# Tuning a nanobody against a Caenorhabditis DUF38 protein

The target is a DUF38 domain-containing protein from Caenorhabditis, and the sequence used here may be just one domain of it.

Target sequence: MLITILSSKINSSLIFQEPLDYNLEIDKTLLGIESAVRNQSDSEFSEFFSETFDASDWYRKFMGKLTQEQAETYSLSRFGDVKDGRSVQFTESIRMNETFTRRTPFDAVFIEVENERRVVIDSLTVHDGRYADEEDGGR

Starting nanobody (VHH): EVQLQASGGGLVQAGGSLRLSCAASRSDLKFLYQGWYRQAPGKQRELVASIFSDGNTNYPDSVKGRFAISRDNAENTVYLQMNSLKPEDTAVYYCNTFAGPNQDFWGQGTQVTVSS

Modelled complex:
């Protein structure tokens, strides 16, 4: 049987199986988190975190308390390129009121989602540890 | 489901220009990222232009200054203006729209052939 298999079924995974551009995929994830917080959606937010990260708990503690006005100003800004295999620093910014914008620098580790060609946050820590005091809202 | 229609490819002489278009089938799709990729035979697919929802654009050095990505929000269409084309720009060009984890869409591609 002489059948052109390539013409009948192109393996689309072959076209899209080159190595991930981790800076690009991280930026997509950060924008997705921004969108989820601005939409005030725990379920959308949770899609950008690994299954081992308790994203619902994080959302309830830090994002779900925001007013709609505050949530609409939520932004994430990556600082520098990916380091050491998938680590990156980014700054979280929220305008809390007319005179105060809360900025929290994070170190994050991203992992690939199996079969989905995207990355999610696997861990978050406040950069330099000394900003990680949850009592004062610095995280 | 969203369908992306890529068009505007063709045969052009070296030094010439083409404008690629990528139209989405849904006008209500809010994108986070849009990109143009290309793949030549026997090579890996590579990004050639990207635009984020905040308006930031990025280009690899191989096309910087020659290619420009833009978006017409009213037409829900992203464009790639390709100037000063070289034979090494010959490839199938694919558009991509990312609007979230389950909303990552790809066009079927349009052939660009640059003759010397």
């Amino acid at each position: 049987m002489l059948i052109t298999i390539l013409s009948s079924k192109i393996n689309s995974s072959l076209i899209f199986q080159e190595p991930l551009d981790y800076n690009l995929e991280i930026d997509k994830t950060l924008l997705g988190i921004e969108s989820a917080v601005r939409n005030q959606s725990d379920s959308e937010f949770s899609e950008f975190f690994s299954e081992t990260f308790d994203a619902s708990d994080w959302y309830r503690k830090f994002m779900g308390k925001l007013t709609q006005e505050q949530a609409e100003t939520y932004s994430l800004s990556r600082f520098g390129d990916v380091k050491d295999g998938r680590s990156v620093q980014f700054t979280e910014s929220i305008r809390m009121n007319e005179t105060f914008t809360r900025r929290t620098p994070f170190d994050a580790v991203f992992i690939e989602v199996e079969n989905e060609r995207r990355v999610v946050i696997d861990s978050l820590t406040v950069h330099d540890g000394r900003y990680a005091d949850e009592e004062d809202g610095g995280r | 489901e969203v369908q992306l229609q890529a068009s505007g490819g063709g045969l052009v002489q070296a030094g010439g220009s083409l404008r690629l278009s990528c139209a989405a089938s849904r006008s209500d799709l809010k994108f986070l990222y849009q990109g143009w990729y290309r793949q030549a035979p026997g090579k890996q697919r590579e990004l050639v232009a990207s635009i984020f929802s905040d308006g930031n654009t990025n280009y690899p050095d191989s096309v910087k200054g020659r290619f420009a990505i833009s978006r017409d929000n009213a037409e829900n269409t992203v464009y790639l203006q390709m100037n000063s084309l070289k034979p090494e720009d010959t490839a199938v060009y694919y558009c991509n729209t990312f609007a979230g984890p389950n909303q990552d869409f790809w066009g079927q591609g349009t052939q660009v052939t640059v003759s010397s």

Residues are numbered sequentially along each chain, not by an antibody scheme. The site on the target includes Leu24, Asp27, Lys28, Leu31, Gly32, Ser35, Glu47 and Phe48 in helices, and Gln17, Glu18, Pro19, Glu116, Arg117 and Arg118 in loops.

Every structure and binding outcome here is a computed prediction, with no laboratory measurement behind it. All mutations are in the nanobody, and each variant is compared with the parent sequence, meaning the best design so far.

## 1. Tyrosine 33 to glycine

Tyr33 in CDR1 rests against the target's Leu24 and Lys28. With glycine in its place, does predicted binding drop?

Yes, it drops, and the variant has no reliable docked position. Glycine removes the whole side chain, probably leaving the target's leucine and the carbon stem of its lysine uncovered.

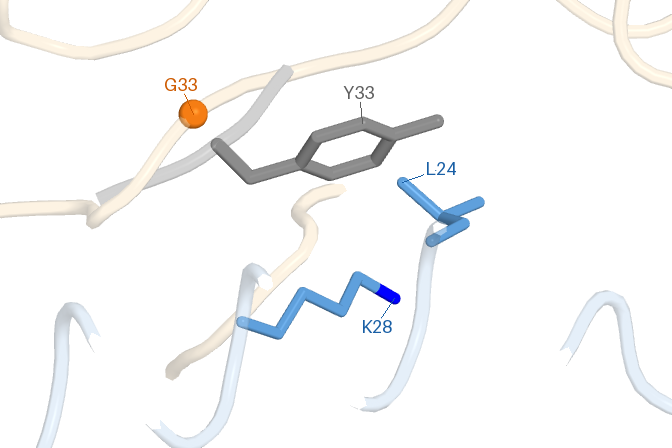
Tyrosine 33 to glycine, overlaid on the parent's pose near Leu24 and Lys28, with the old side chain gray, the new residue orange and target residues blue. Throughout, dashed lines are the polar contacts of just the one model drawn; the text counts only contacts that most of the models share.

## 2. Tyrosine 33 to methionine

Is swapping the same tyrosine for methionine a good or a bad idea, given its contacts with the target's Leu24 and Lys28?

A bad idea, as predicted binding falls and the placement is again uncertain. Methionine is hydrophobic but flexible, so this spot may need the flat shape of a ring.

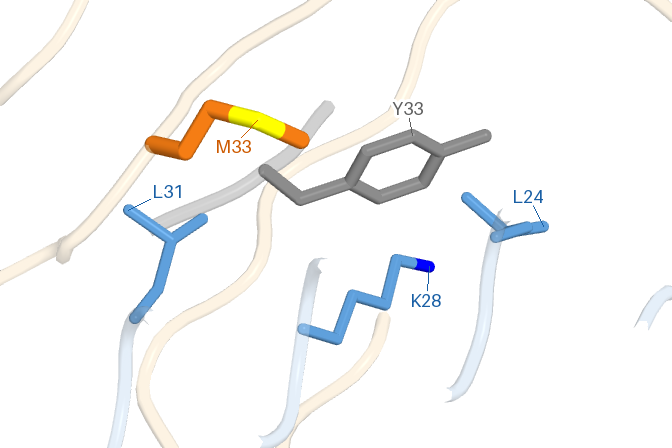
Tyrosine 33 to methionine, with the target's Leu24, Lys28 and Leu31.

## 3. Phenylalanine 52 to leucine and phenylalanine 98 to glutamate

Phe52 in CDR2 touches the target's Leu24, Asp27 and Leu31, while Phe98 in CDR3 lies against its Lys28. Would a variant with leucine at 52 and glutamate at 98 be expected to keep, gain or lose binding?

It is likely to lose binding, and no trustworthy pose emerges. Losing two rings probably thins the hydrophobic contact, though the blame cannot be divided between the mutations.

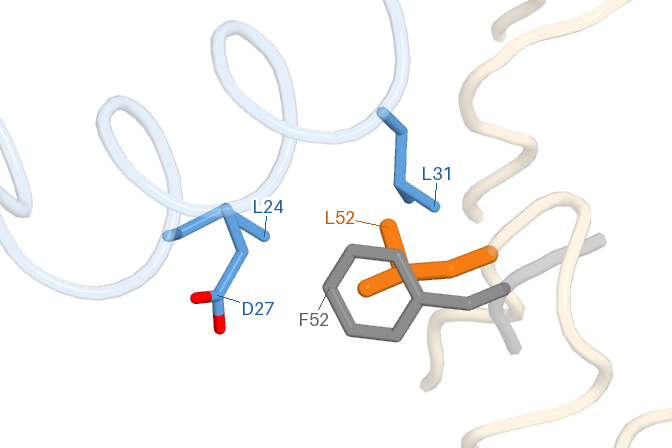
Phenylalanine 52 to leucine, with the target's Leu24, Asp27 and Leu31.

## 4. Tyrosine 33 to phenylalanine

Gain, loss or no change if Tyr33, beside the target's Leu24 and Lys28, becomes phenylalanine?

A predicted gain, and Phe33 enters the parent sequence. It keeps both contacts. Only the hydroxyl is gone, which suggests that the ring does the work and that a polar tip suits this surface less well.

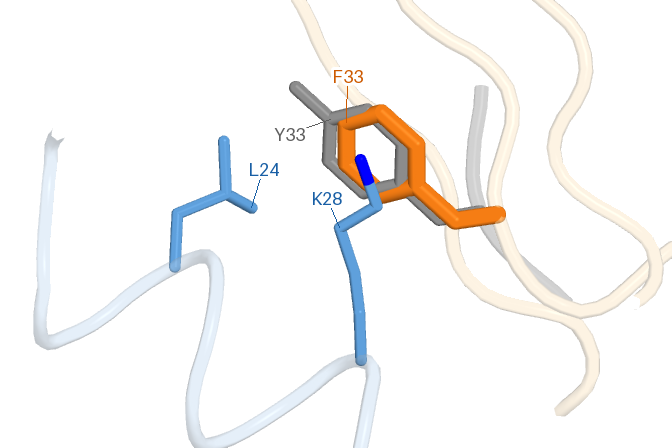
Tyrosine 33 to phenylalanine, with the target's Leu24 and Lys28.

## 5. Phenylalanine 98 to histidine

Phe98 leans on the target's Lys28. Does modelled binding suffer with histidine there?

Yes, it drops sharply, and the nanobody cannot be placed with confidence. Histidine is aromatic but smaller and more polar, and probably covers the lysine's carbon stem poorly.

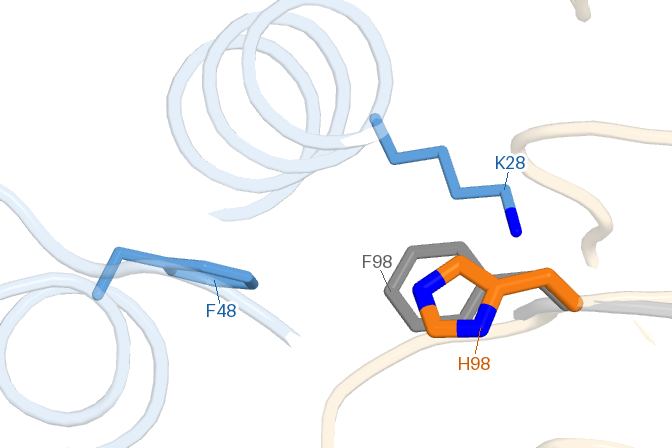
Phenylalanine 98 to histidine, with the target's Lys28 and Phe48.

## 6. Phenylalanine 33 to aspartate

Phe33 covers the target's Leu24 and Lys28. Aspartate instead: good idea or bad?

Bad, with a steep fall in predicted affinity and no dependable pose. An acid might seem a match for lysine, but this one probably puts a charge beside the target's leucine while giving up the ring's surface.

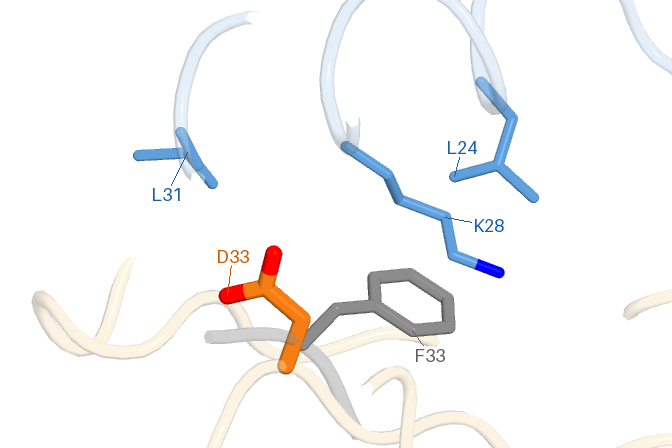
Phenylalanine 33 to aspartate, overlaid on the parent's pose, with the target's Leu24, Lys28 and Leu31.

## 7. Phenylalanine 33 to asparagine

Should binding be kept, gained or lost when asparagine replaces the ring that meets the target's Leu24 and Lys28?

A large loss is expected, and the docking remains uncertain. Asparagine is a neutral near twin of aspartate, so charge alone seems not to explain the previous result. Both are short and polar.

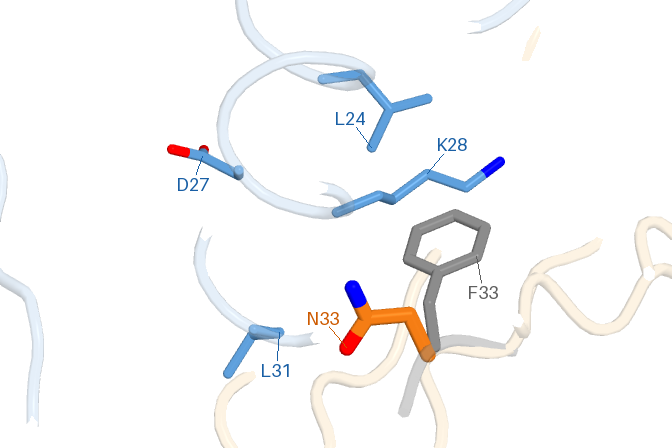
Phenylalanine 33 to asparagine, overlaid on the parent's pose, with the target's Leu24, Asp27, Lys28 and Leu31.

## 8. Asparagine 102 to arginine

Asn102 in CDR3 only grazes the target's Glu47. Gain, loss or no change from arginine?

A computed gain, so Arg102 is carried forward. The pose shifts and the arginine forms a salt bridge with Glu47. Its length and positive charge probably turn a marginal contact into a useful one.

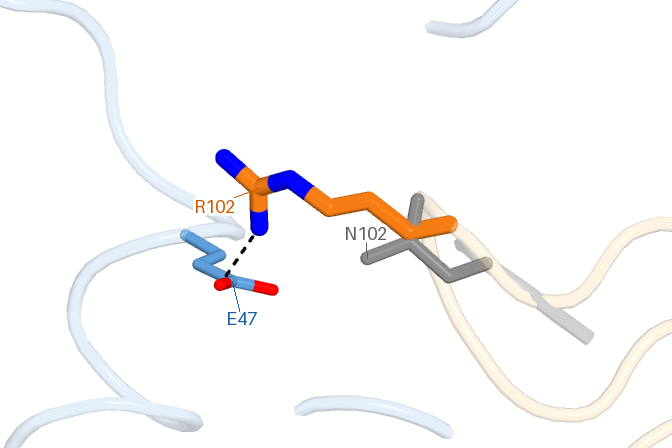
Asparagine 102 to arginine, with the target's Glu47.

## 9. Serine 53 to isoleucine

Ser53 in CDR2 brushes the target's Leu31. Does isoleucine lower predicted binding?

Yes, it does. The isoleucine makes no more than a glancing contact with Leu31, while the pose shifts and the nanobody's Phe52 leaves the target's Asp27. The added bulk appears to buy no packing, though the contacts do not settle why binding falls.

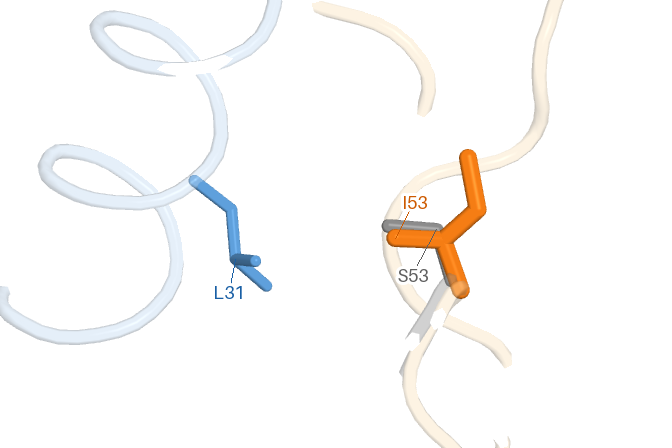
Serine 53 to isoleucine, with the target's Leu31.

## 10. Asparagine 58 to serine

Asn58 in CDR2 has no consistent contact with the target. Is serine a good or a bad idea here?

A good one, as predicted affinity rises and Ser58 joins the parent sequence. The serine makes no lasting contact either. The pose shifts, the nanobody's Arg45 settles against the target's Glu18, and Phe52 again leaves Asp27, so that lost contact need not be costly. The benefit seems indirect, and its cause is unclear.

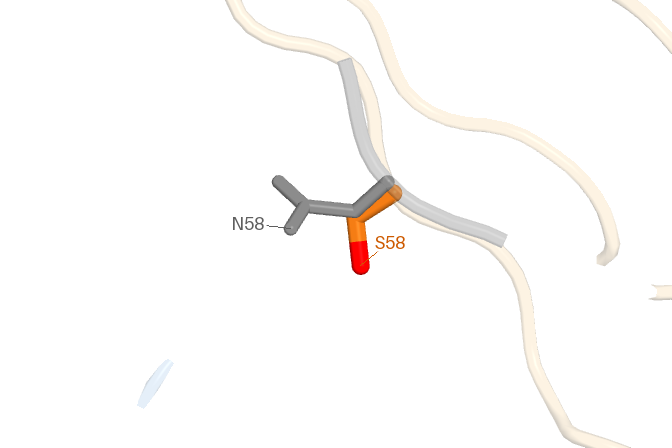
Asparagine 58 to serine, with no target residue close enough to draw.

## 11. Leucine 29 to valine

Leu29 in CDR1 also lacks a stable target contact. Is a valine variant expected to keep, gain or lose binding?

It is likely to keep about the same binding, and the parent stays unchanged. Valine does not engage the target either, which probably explains why this modest trim matters so little.

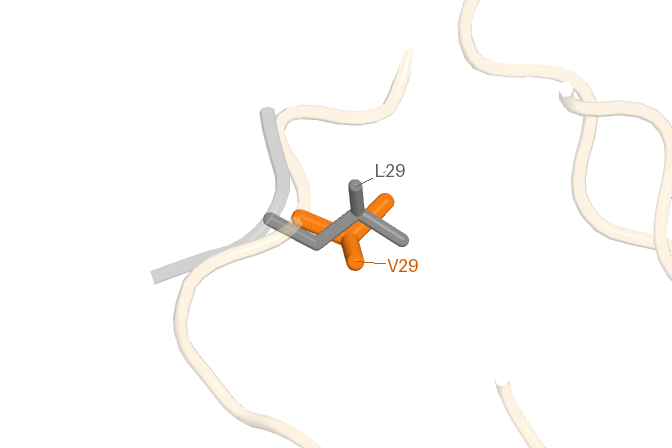
Leucine 29 to valine, with no target residue near enough to show.

## 12. Phenylalanine 98 to glutamate

Phe98 sits against the target's Lys28. Gain, loss or no change from glutamate, this time on its own?

A large predicted loss. Glu98 keeps contact with Lys28 and forms a salt bridge to it, but also lies near the target's similarly charged Glu25. Elsewhere, the nanobody's Phe52 regains Asp27 and Arg102 pairs with Glu116, while Gln44 loses Glu18. Repulsion may contribute, but histidine also fares badly here, so the shared problem is probably the missing hydrophobic ring.

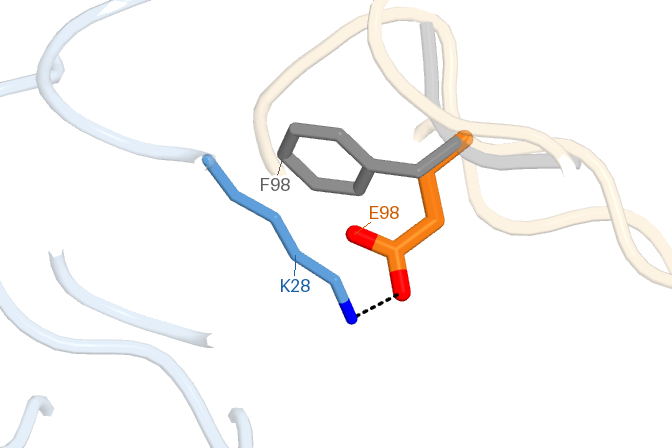
Phenylalanine 98 to glutamate, with the target's Lys28.

## 13. Proline 101 to lysine

Pro101 in CDR3 nestles against the target's Glu47, Phe48 and Arg118. Does computed binding decline with lysine?

Yes, steeply, and no convincing pose is found. Lysine could in principle pair with Glu47, but it also brings positive charge toward Arg118 and gives up the compact ring that may hold the loop in shape.

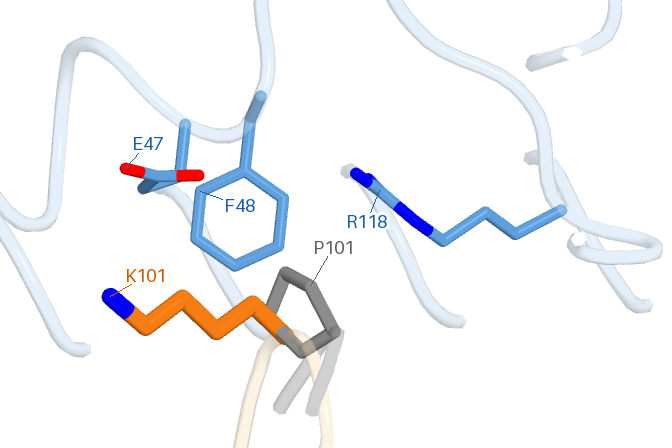
Proline 101 to lysine, with the target's Glu47, Phe48 and Arg118.

## 14. Phenylalanine 33 to glutamine

What about glutamine for Phe33, against the target's Leu24 and Lys28: good idea or bad?

Bad, since predicted binding falls a long way and the pose is unreliable. Glutamine reaches farther than asparagine, but length evidently cannot replace a flat, nonpolar face.

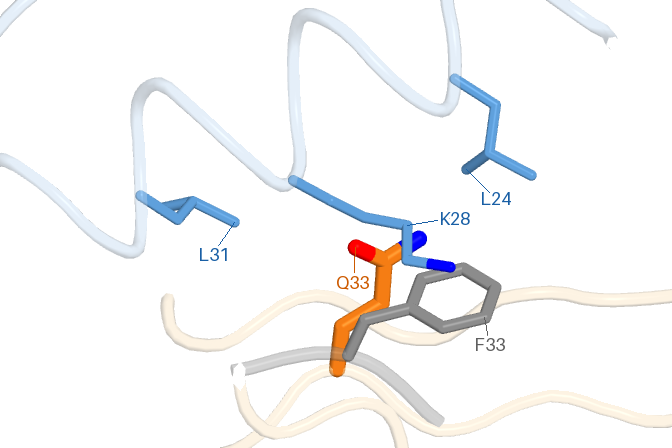
Phenylalanine 33 to glutamine, overlaid on the parent's pose, with the target's Leu24, Lys28 and Leu31.

## 15. Proline 101 to isoleucine

Would binding be kept, gained or lost with isoleucine where Pro101 meets the target's Glu47, Phe48 and Arg118?

A heavy loss is expected. Isoleucine retains all three contacts, but the pose shifts. The nanobody's Leu32 reaches Ser35 and its Asp104 forms a salt bridge with Lys28, while Gln44 loses Glu18 and Phe52 loses Leu24. Proline's shape and rigidity may help seat the rest of the interface.

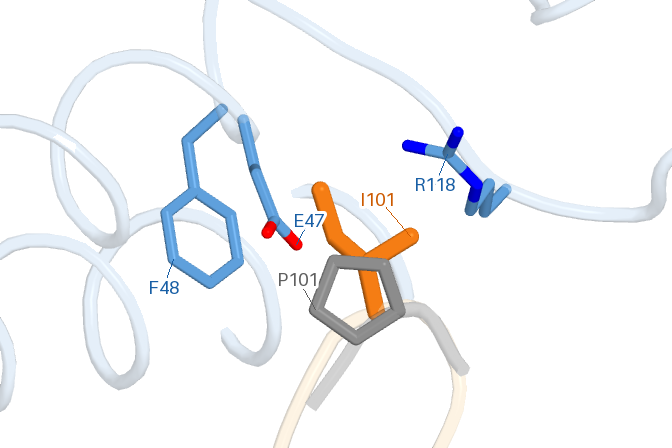
Proline 101 to isoleucine, with the target's Glu47, Phe48 and Arg118.

## 16. Aspartate 54 to asparagine and alanine 99 to leucine

Neither Asp54 in CDR2 nor Ala99 in CDR3 touches the target consistently. Gain, loss or no change from asparagine at 54 together with leucine at 99?

A predicted gain, and both pass into the parent sequence. Asn54 lightly touches the target's Leu31, while Leu99 makes no regular contact. The nanobody's Leu32 now meets Gly32, and Arg102 adds a salt bridge to Glu116, although it also nears the positive Arg118. The loops may sit more favorably, but neither mutation can be credited alone.

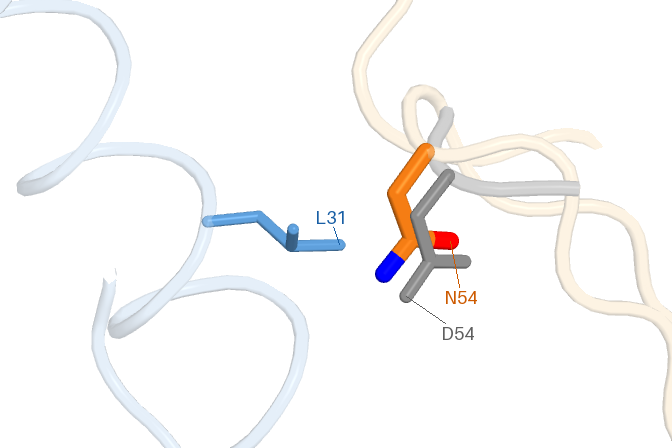
Aspartate 54 to asparagine, with the target's Leu31.

## 17. Leucine 32 to methionine

Leu32 in CDR1 fits against the target's Leu31 and Gly32. Does modelled binding drop with methionine?

Yes, by a wide margin. Met32 keeps Gly32 but loses Leu31. The nanobody's Arg45 is no longer near the like charge of the target's Arg117, yet that does not compensate. Leucine's branched shape probably fits this helix better than an unbranched chain.

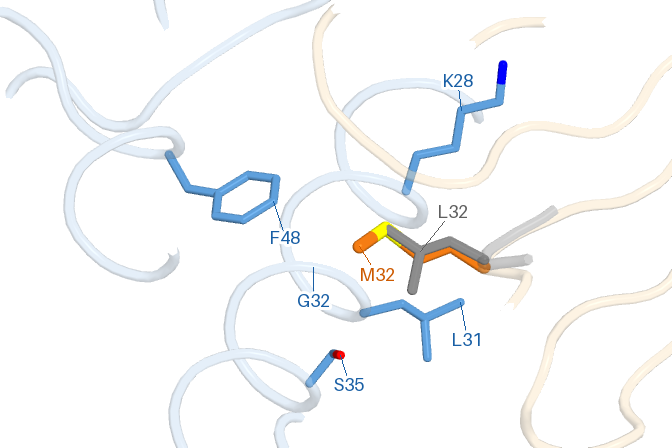
Leucine 32 to methionine, with the target's Lys28, Leu31, Gly32, Ser35 and Phe48.

## 18. Proline 101 to glycine

Is it a good or a bad idea to put glycine in place of Pro101, next to the target's Glu47, Phe48 and Arg118?

A bad idea, with much weaker predicted binding. Glycine only skims those three residues. The nanobody's Arg102 loses its salt bridge to Glu47, and Leu32 trades Gly32 for Ser35. As with lysine and isoleucine, the loop probably misses proline's fit and stiffness.

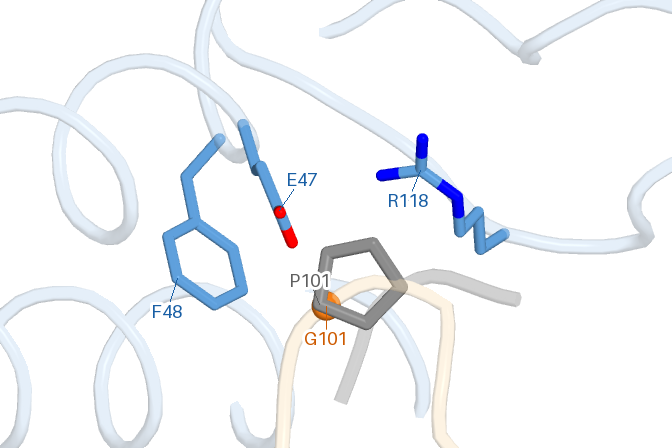
Proline 101 to glycine, with the target's Glu47, Phe48 and Arg118.

## The resulting design

The best design is variant 16, which carries tyrosine 33 to phenylalanine, aspartate 54 to asparagine, asparagine 58 to serine, alanine 99 to leucine and asparagine 102 to arginine. It is predicted to bind far better than the starting nanobody, and its interface is modelled with confidence.

Final sequence: EVQLQASGGGLVQAGGSLRLSCAASRSDLKFLFQGWYRQAPGKQRELVASIFSNGNTSYPDSVKGRFAISRDNAENTVYLQMNSLKPEDTAVYYCNTFLGPRQDFWGQGTQVTVSS

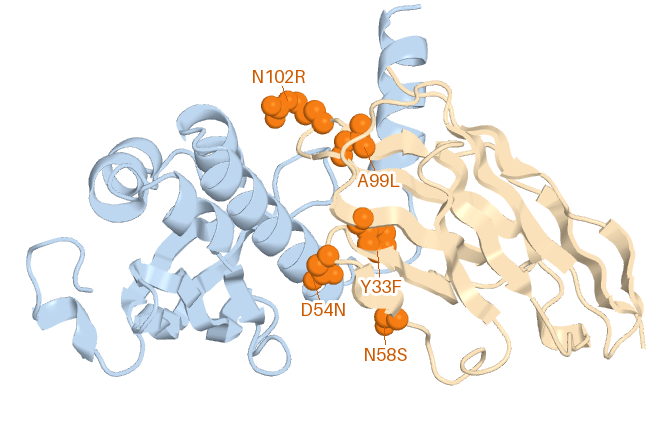
The whole final complex, with the target pale blue, the nanobody pale orange and side chains that differ from the start as orange spheres.

## What does this target want from a binder?

The predictions favor hydrophobic cover for the target's Leu24, Lys28 and Leu31. On the nanobody, that means phenylalanine at 33 and 98 and a branched leucine at 32. Phe52 also touches both target leucines, though it is never mutated alone.

In CDR3 they favor a rigid proline at 101, against the target's Glu47, Phe48 and Arg118, followed by a long, positive arginine that reaches Glu47 and Glu116. Two untested framework residues complete the interface: Gln44 hydrogen-bonds to the backbone of the target's Gln17, and Arg45 forms a salt bridge with its Glu18. Ser58 and the pairing of Asn54 with Leu99 are favored too, apparently for indirect reasons.

The predictions argue against nonaromatic or more polar replacements for the rings at 33 and 98, even an acid that pairs with Lys28. They also disfavor methionine at 32, isoleucine at 53 and every tested substitute for Pro101.